Recognition of a DUF3558 domain-containing protein by a minibinder

A methionine projected from a helix of the target, a DUF3558 domain-containing protein from Streptosporangium sandarakinum, and both helices of a 64-residue minibinder gathered around it. Beside it lay aromatic side chains, a stretch of strand and a leucine-rich loop. Every structure described here was a computed model, and every binding outcome a prediction drawn from such models, with nothing measured.

Target sequence: MIPRCTIYRPRQALIGTLLAGFFLSACSAGGTTDVASSRTLANPDAVVDAMNEAGIKCVNLQLLRLDEPKPTITAGSCTLFTESGEWAGSVKIMTSTKSSDELYAAEAAFYHQPDITAMTTFPIWIAQGDGWTVSCGTGQDQAERIAVALGGKAVSIAG

Starting binder: QYKSWKDLSKEEFLEVRRDALEVKAALARVPPGSPEARRLRARYRILWDIVWKYIMFNGMNNLQ

Computed backbone of the complex, before any changes:
């Protein structure tokens, strides 16, 4: 009920149907284009491209300034739209050339800022992979969908 | 109605944040599946989008 990024779930099994022949099998280890567990997304543009390829329409990527300048971290946001063209919120995307651990720390620091914490219901779930995170301040289900789509995992940030 | 997060003054930002917190409190008092809850969630999503982007774009005041 909290500020949820509404990532449109492909309930019509669109992804499942289109992937069922051989790439939903990424869940069964068969797909090559969806071998997301090995995929490296080096910058927010690459993350957005992967999201759109997976049917998570996110457009109008805009780079964002971080609280602390870190040459290894790039942050941005893009705007989510449903298949019907309705605005569905935004996501925050971060990538690192150094480590996934520094991204988790940056996400935790973001959510622990007083102005953000007051608006947050913890735990917050984010999608994280090798050198990238995607967060929208929402629940575990949406973080898991992004993680499956991009080859990462859902991780939580405690209050 | 609110300005774009890019155009907010600090005072206007504080107003958006206050409104968001009021919506969050109101959500806790209404049935989760109600039309009122849906309206409040839609409004909260808009306010949240403004608040988090303002903070990311402007950084925290206590940094350098």
């Amino acid at each position: 009920m909290i500020p949820r990024c509404t990532i449109y779930r492909p309930r019509q099994a669109l992804i499942g149907t289109l992937l069922a022949g051989f790439f939903l099998s990424a869940c069964s280890a068969g797909g090559t284009t969806d071998v997301a567990s090995s995929r490296t997304l080096a910058n927010p543009d690459a993350v957005v491209d992967a999201m759109n390829e997976a049917g998570i329409k996110c457009v109008n990527l805009q780079l964002l300034r971080l609280d602390e300048p870190k040459p290894t971290i790039t942050a941005g946001s893009c705007t989510l739209f449903t298949e019907s063209g309705e605005w569905a919120g935004s996501v925050k995307i971060m990538t690192s050339t150094k480590s996934s651990d520094e991204l988790y720390a940056a996400e935790a620091a973001f959510y622990h800022q007083p102005d953000i914490t007051a608006m947050t219901t913890f735990p917050i779930w984010i999608a994280q992979g090798d050198g990238w995170t995607v967060s929208c301040g929402t629940g575990q289900d949406q973080a898991e969908r992004i993680a499956v789509a991009l080859g990462g995992k859902a991780v939580s940030i405690a209050g | 109605q609110y300005k774009s997060w890019k155009d907010l003054s600090k005072e206007e930002f504080l107003e958006v944040r206050r409104d968001a917190l009021e919506v969050k409190a109101a959500l806790a008092r209404v049935p989760p599946g109600s039309p009122e809850a849906r309206r409040l969630r839609a409004r909260y999503r808009i306010l949240w989008d403004i608040v988090w982007k303002y903070i990311m774009f402007n950084g925290m005041n206590n940094l350098q």

The binder's second helix made most of the interface, spanning the target's Trp87, Ser90, Phe110 and that methionine, Met119. Each candidate was made from, and compared with, the best design so far, called the reference.

Candidate 1. Changing phenylalanine 57 to glutamate appeared to leave predicted affinity higher. Near the end of the second helix, the phenylalanine had only grazed target Arg65. The glutamate lay against target Leu64 and Arg65 and formed reciprocal hydrogen bonds with the arginine, each side chain reaching the other's backbone. This probably secured the helix end to the loop, and the edit was kept.

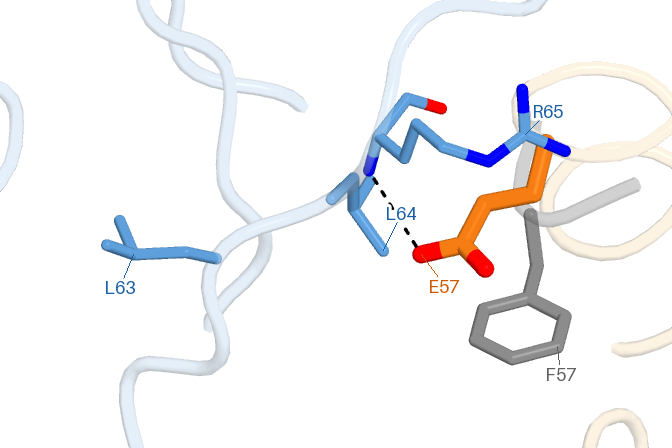
Phenylalanine 57 to glutamate, with the old side chain gray, the new one orange, and target Leu63, Leu64 and Arg65 blue. Here and below, any dashes link polar atoms that lie close in one sampled model; the text goes by what most predictions agree on, which may be fewer bonds.

Candidate 2. The lysine 53 to glutamate variant was predicted to bind far worse. The lysine, on the second helix, had hydrogen-bonded to target Ser90, whereas the variant could not be placed reliably. A negative charge one turn from the binder's own Asp49 may have been unwelcome. The reference stood.

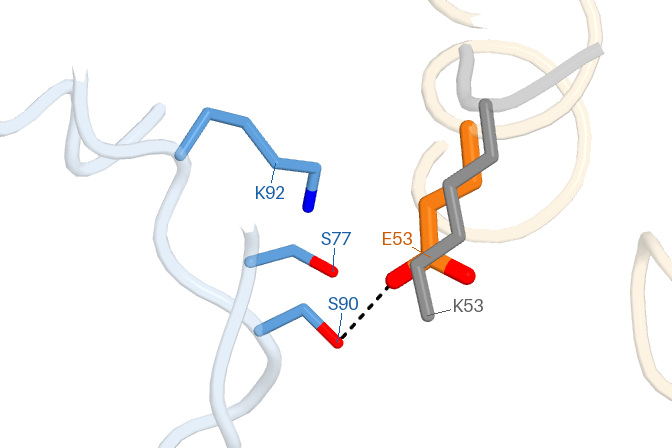
Lysine 53 to glutamate, beside target Ser77, Ser90 and Lys92.

Candidate 3. For serine 4 to histidine, methionine 56 to glutamate and asparagine 61 to aspartate together, the computed verdict was favorable. On the second helix, Glu56 retained the methionine's packing against target Leu66, Lys92 and Phe110, adding a salt bridge to Lys92 and a hydrogen bond to the Asp67 backbone, despite the nearby like charge of target Glu107. The binder's loop positions offered little: His4 brushed target Gln62, and residue 61 still had no steady partner. The binder also shifted, and its Arg17 lost a salt bridge to target Asp115. All three edits were carried forward, their separate effects unresolved.

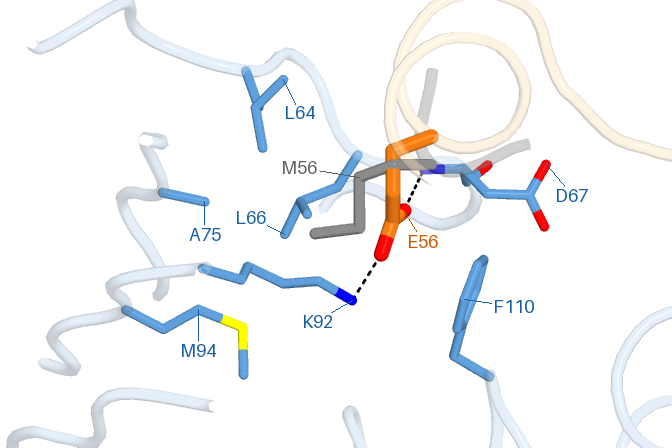
Methionine 56 to glutamate, among target residues including Leu66, Asp67, Lys92 and Phe110.

Candidate 4. Switching aspartate 49 to isoleucine, tryptophan 52 to isoleucine and glutamate 57 to aspartate left a much weaker predicted binder, with no dependable binding mode. Binder Asp49 had hydrogen-bonded to the side chain and backbone of target Ser90, Trp52 had covered target Val91, Lys92 and Phe110, and Glu57 had held target Arg65. Altering any of these second-helix contacts could have done the damage, and the set was discarded.

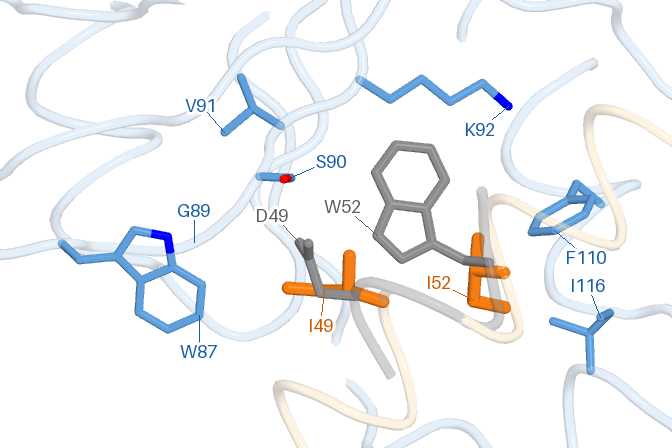
Aspartate 49 and tryptophan 52, each to isoleucine, near target Trp87, Ser90, Lys92 and Phe110.

Candidate 5. It seemed that arginine 17 to isoleucine left modelled affinity far lower. The arginine had reached from the first helix to target Met119; without it, the binder's position became uncertain. A short, branched side chain perhaps lacked the reach, though that contact hardly explained so large a loss. Arginine stayed.

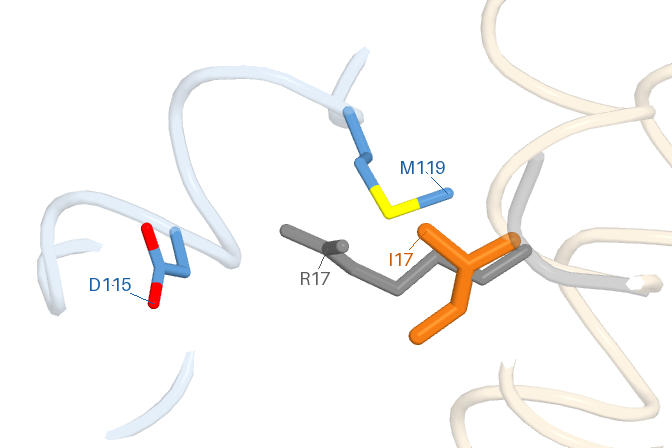
Arginine 17 to isoleucine, overlaid on the reference pose, with target Asp115 and Met119.

Candidate 6. The arginine 45 to valine variant bound far worse in the prediction and found no convincing placement. Early in the second helix, the arginine had rested on target Trp87 and hydrogen-bonded to the backbone of target Ala88. Valine has neither the length nor the polar tip for this, a likely reason for the loss. The edit was dropped.

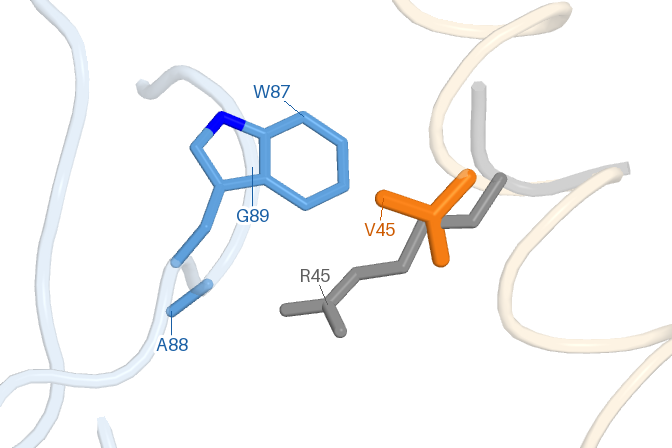
Arginine 45 to valine, beside target Trp87, Ala88 and Gly89.

Candidate 7. On glutamate 57 to lysine, the predicted verdict was strongly unfavorable. The hydrogen bonds with target Arg65 gave way to a glancing touch, and a new bond from binder Lys24 to the backbone of target Thr120 did not compensate. Lysine's charged tip cannot accept a hydrogen bond and may have repelled the arginine. Glutamate remained.

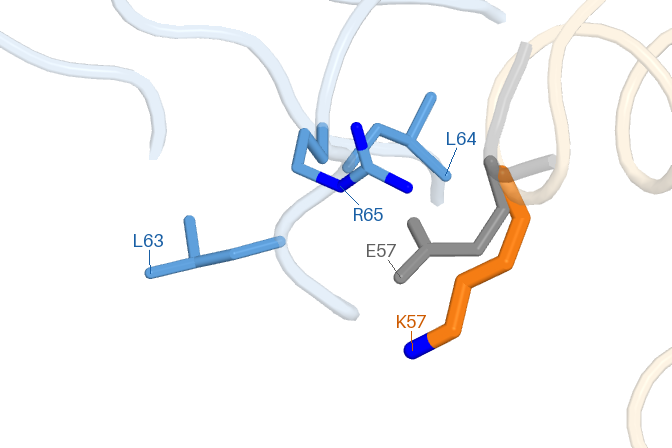
Glutamate 57 to lysine, beside target Leu63, Leu64 and Arg65.

Candidate 8. Changing tryptophan 52 to asparagine made for a much weaker binder by computation, with no trustworthy complex. The indole had spread across target Leu64, Ser90, Val91, Lys92 and Phe110. A small polar amide presumably left this central, largely nonpolar surface uncovered, and the tryptophan was retained.

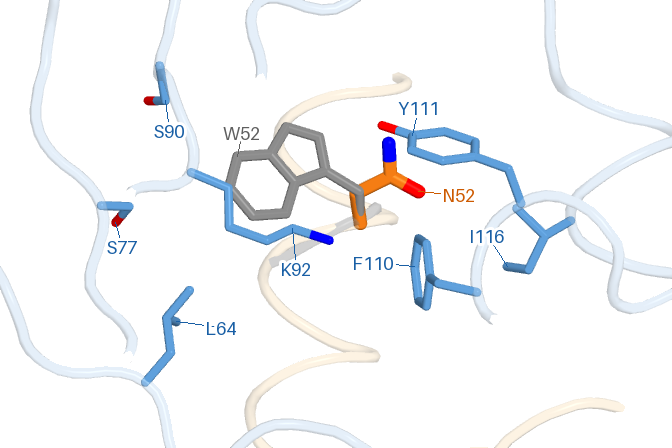
Tryptophan 52 to asparagine, overlaid on the reference pose, near target Leu64, Ser90, Lys92 and Phe110.

Candidate 9. Asparagine 58 to serine appeared to lower predicted affinity sharply, leaving the binding mode unresolved. At the end of the second helix, the asparagine had merely skimmed target Arg65, so the contacts did not explain the result. The reference was unchanged.

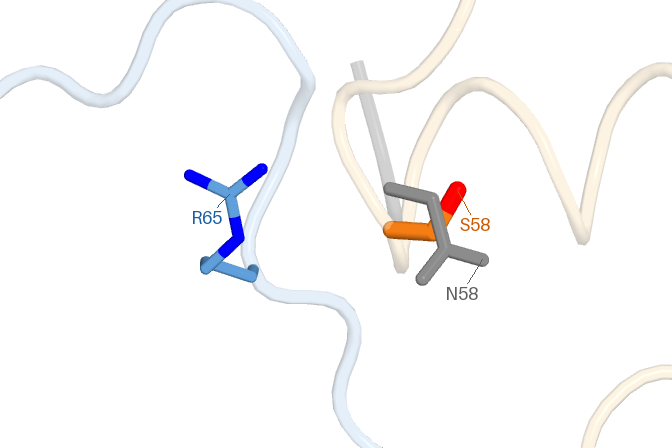
Asparagine 58 to serine, overlaid on the reference pose, with target Arg65.

Candidate 10. The glycine 59 to serine variant was expected to bind far worse, and its placement was doubtful. The glycine, in the loop after the second helix, had made only faint contact with target Arg65 and Asp67. Glycine permits backbone angles that strain other residues, and the turn may have needed them. Serine was not adopted.

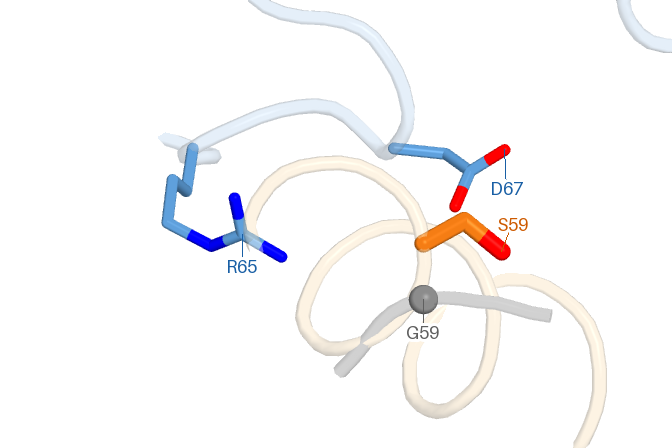
Glycine 59 to serine, overlaid on the reference pose, with target Arg65 and Asp67.

Candidate 11. For lysine 53 to leucine, the modelled verdict was favorable. The position exchanged its hydrogen bond to target Ser90 for packing against target Leu64, while binder Lys6 gained contact with target Gln62. A compact nonpolar side chain was plausibly easier to bury here than either lysine or glutamate. This candidate became the reference.

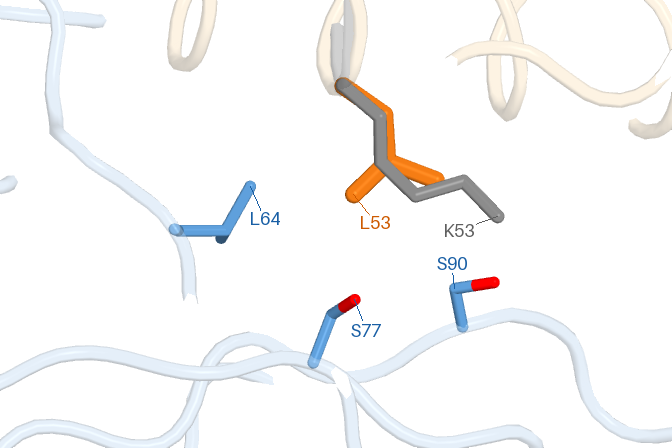
Lysine 53 to leucine, beside target Leu64, Ser77 and Ser90.

Candidate 12. Converting glutamine 1 to tyrosine, aspartate 49 to asparagine and glutamate 56 to tyrosine gave a far weaker predicted binder that lacked a credible fit. The terminal glutamine had no lasting contact, but binder Asp49 had bonded to target Ser90, and binder Glu56 to target Lys92 and Asp67. Losing one or both carboxylates was a reasonable explanation, though no edit was isolated. None was kept.

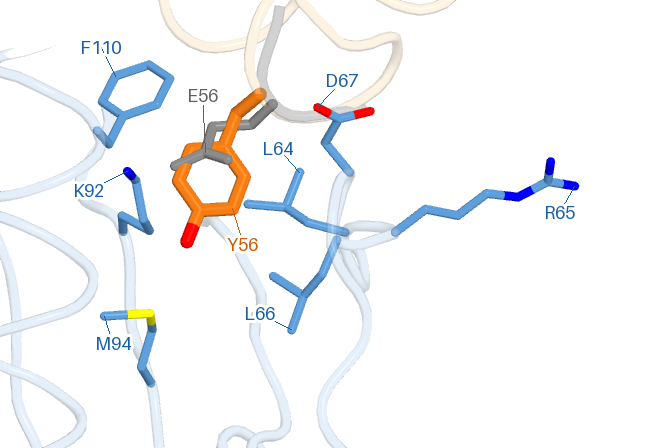
Glutamate 56 to tyrosine, among target residues including Leu66, Asp67, Lys92 and Phe110.

Candidate 13. Aspartate 49 to proline seemed to leave computed affinity much lower. Proline still touched target Ser90 but made no hydrogen bonds to it. The binder shifted, gaining some contacts while its Tyr44 lost a bond to the backbone of target Met119 and its Arg45 left target Trp87. Both the missing bonds and proline's tendency to distort helices may have mattered. Aspartate stayed.

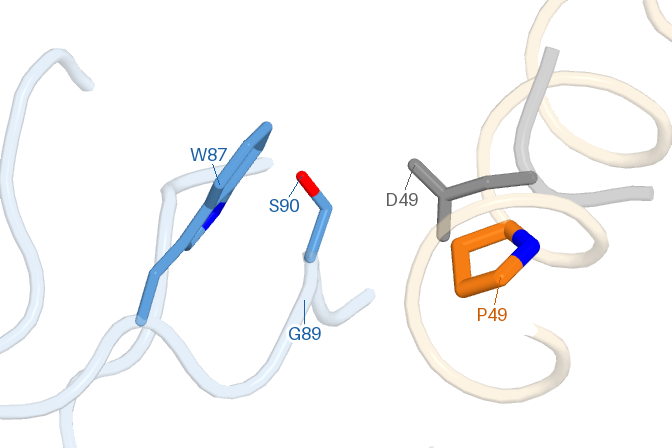
Aspartate 49 to proline, beside target Trp87, Gly89 and Ser90.

Candidate 14. The isoleucine 55 to phenylalanine variant was predicted to bind worse. Both side chains reached from the second helix to target Phe110 and Ile116, but with phenylalanine, binder Glu56 lost its packing and backbone hydrogen bond with target Leu66. The larger ring may have nudged the helix away from that loop. The reference held.

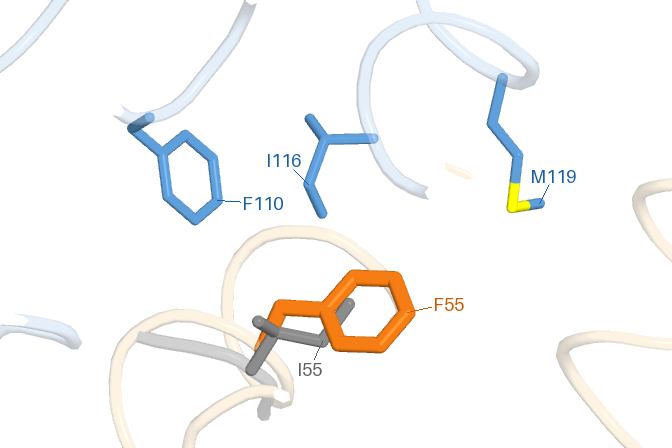
Isoleucine 55 to phenylalanine, beside target Phe110, Ile116 and Met119.

Candidate 15. With leucine 53 to methionine, the computed verdict was heavily unfavorable. Methionine kept the contact with target Leu64 and extended to Ser77 and Ser90, yet binder Glu56 parted from target Leu66, and binder Lys6 no longer packed against target Gln62. The longer chain apparently disturbed the surrounding fit, suggesting that shape mattered as well as nonpolar character. Leucine was retained.

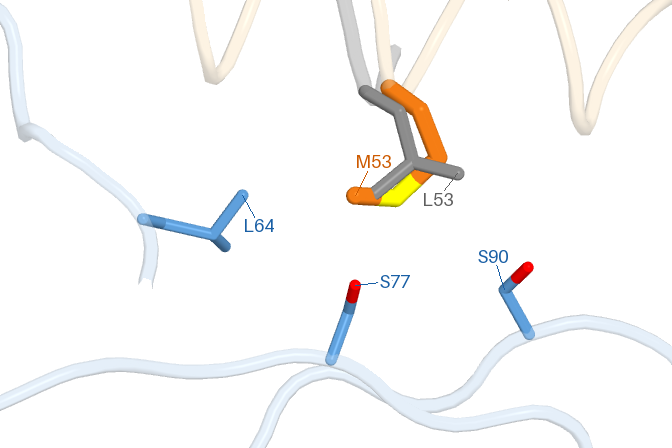
Leucine 53 to methionine, beside target Leu64, Ser77 and Ser90.

Candidate 16. Switching methionine 60 to tryptophan produced a stronger predicted binder. This loop residue kept its backbone hydrogen bond to target Asp67 and its packing against target Asp115 and Ile116, gave up target Gln113, and gained a hydrogen bond to Asp115. The indole probably suited this mixed patch by combining a nonpolar face with an NH donor. The edit entered the reference.

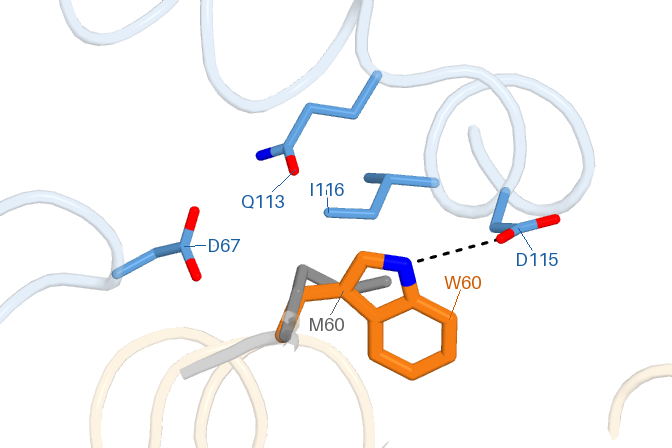
Methionine 60 to tryptophan, beside target Asp67, Gln113, Asp115 and Ile116.

Candidate 17. Glutamate 57 to arginine appeared to leave expected affinity far lower. Like lysine, arginine forfeited the hydrogen bonds with target Arg65 and scarcely met it, and binder Lys24 again bonded to the backbone of target Thr120. The repetition supported a preference for a negatively charged acceptor here, and the edit was set aside.

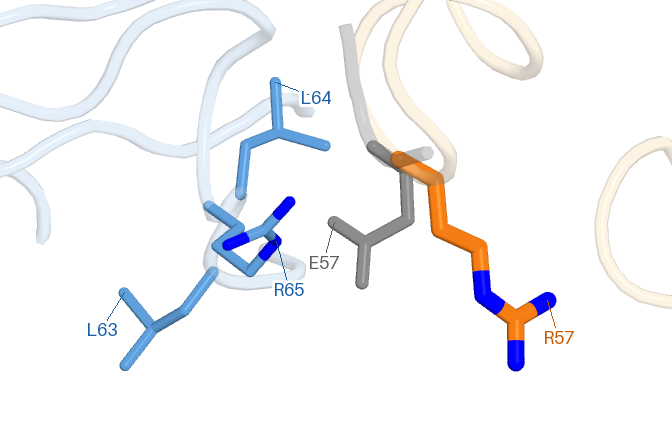
Glutamate 57 to arginine, beside target Leu63, Leu64 and Arg65.

Candidate 16 was the best design overall, with a confidently modelled interface and far better predicted binding than the start. It carried the new residues His4, Leu53, Glu56, Glu57, Trp60 and Asp61.

Final binder: QYKHWKDLSKEEFLEVRRDALEVKAALARVPPGSPEARRLRARYRILWDIVWLYIEENGWDNLQ

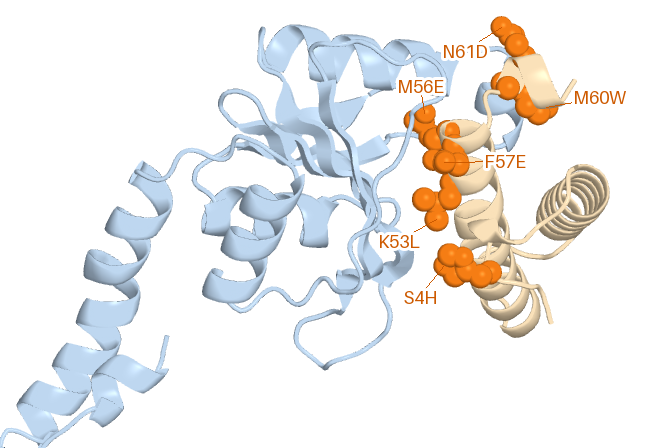
The final complex, with the target pale blue, the binder pale orange and side chains that differ from the start as orange spheres.

The predictions favored a closely fitted nonpolar center: binder Trp52 and Ile55 against target Phe110, Leu53 against target Leu64, and binder Arg17, Leu21, Trp48 and Val51 around target Met119. Around it they favored a long side chain at binder position 45 over target Trp87, an indole at 60 for target Asp115, and carboxylates at 49, 56 and 57 for target Ser90, Lys92 and Arg65 respectively, although position 56 was never edited alone. They disfavored positive charge at 57, glutamate or methionine at 53, a bulky ring at 55, proline at 49, shorter side chains at 17, 45 and 52, and serine at 58 or 59, where even residues with little target contact appeared to matter.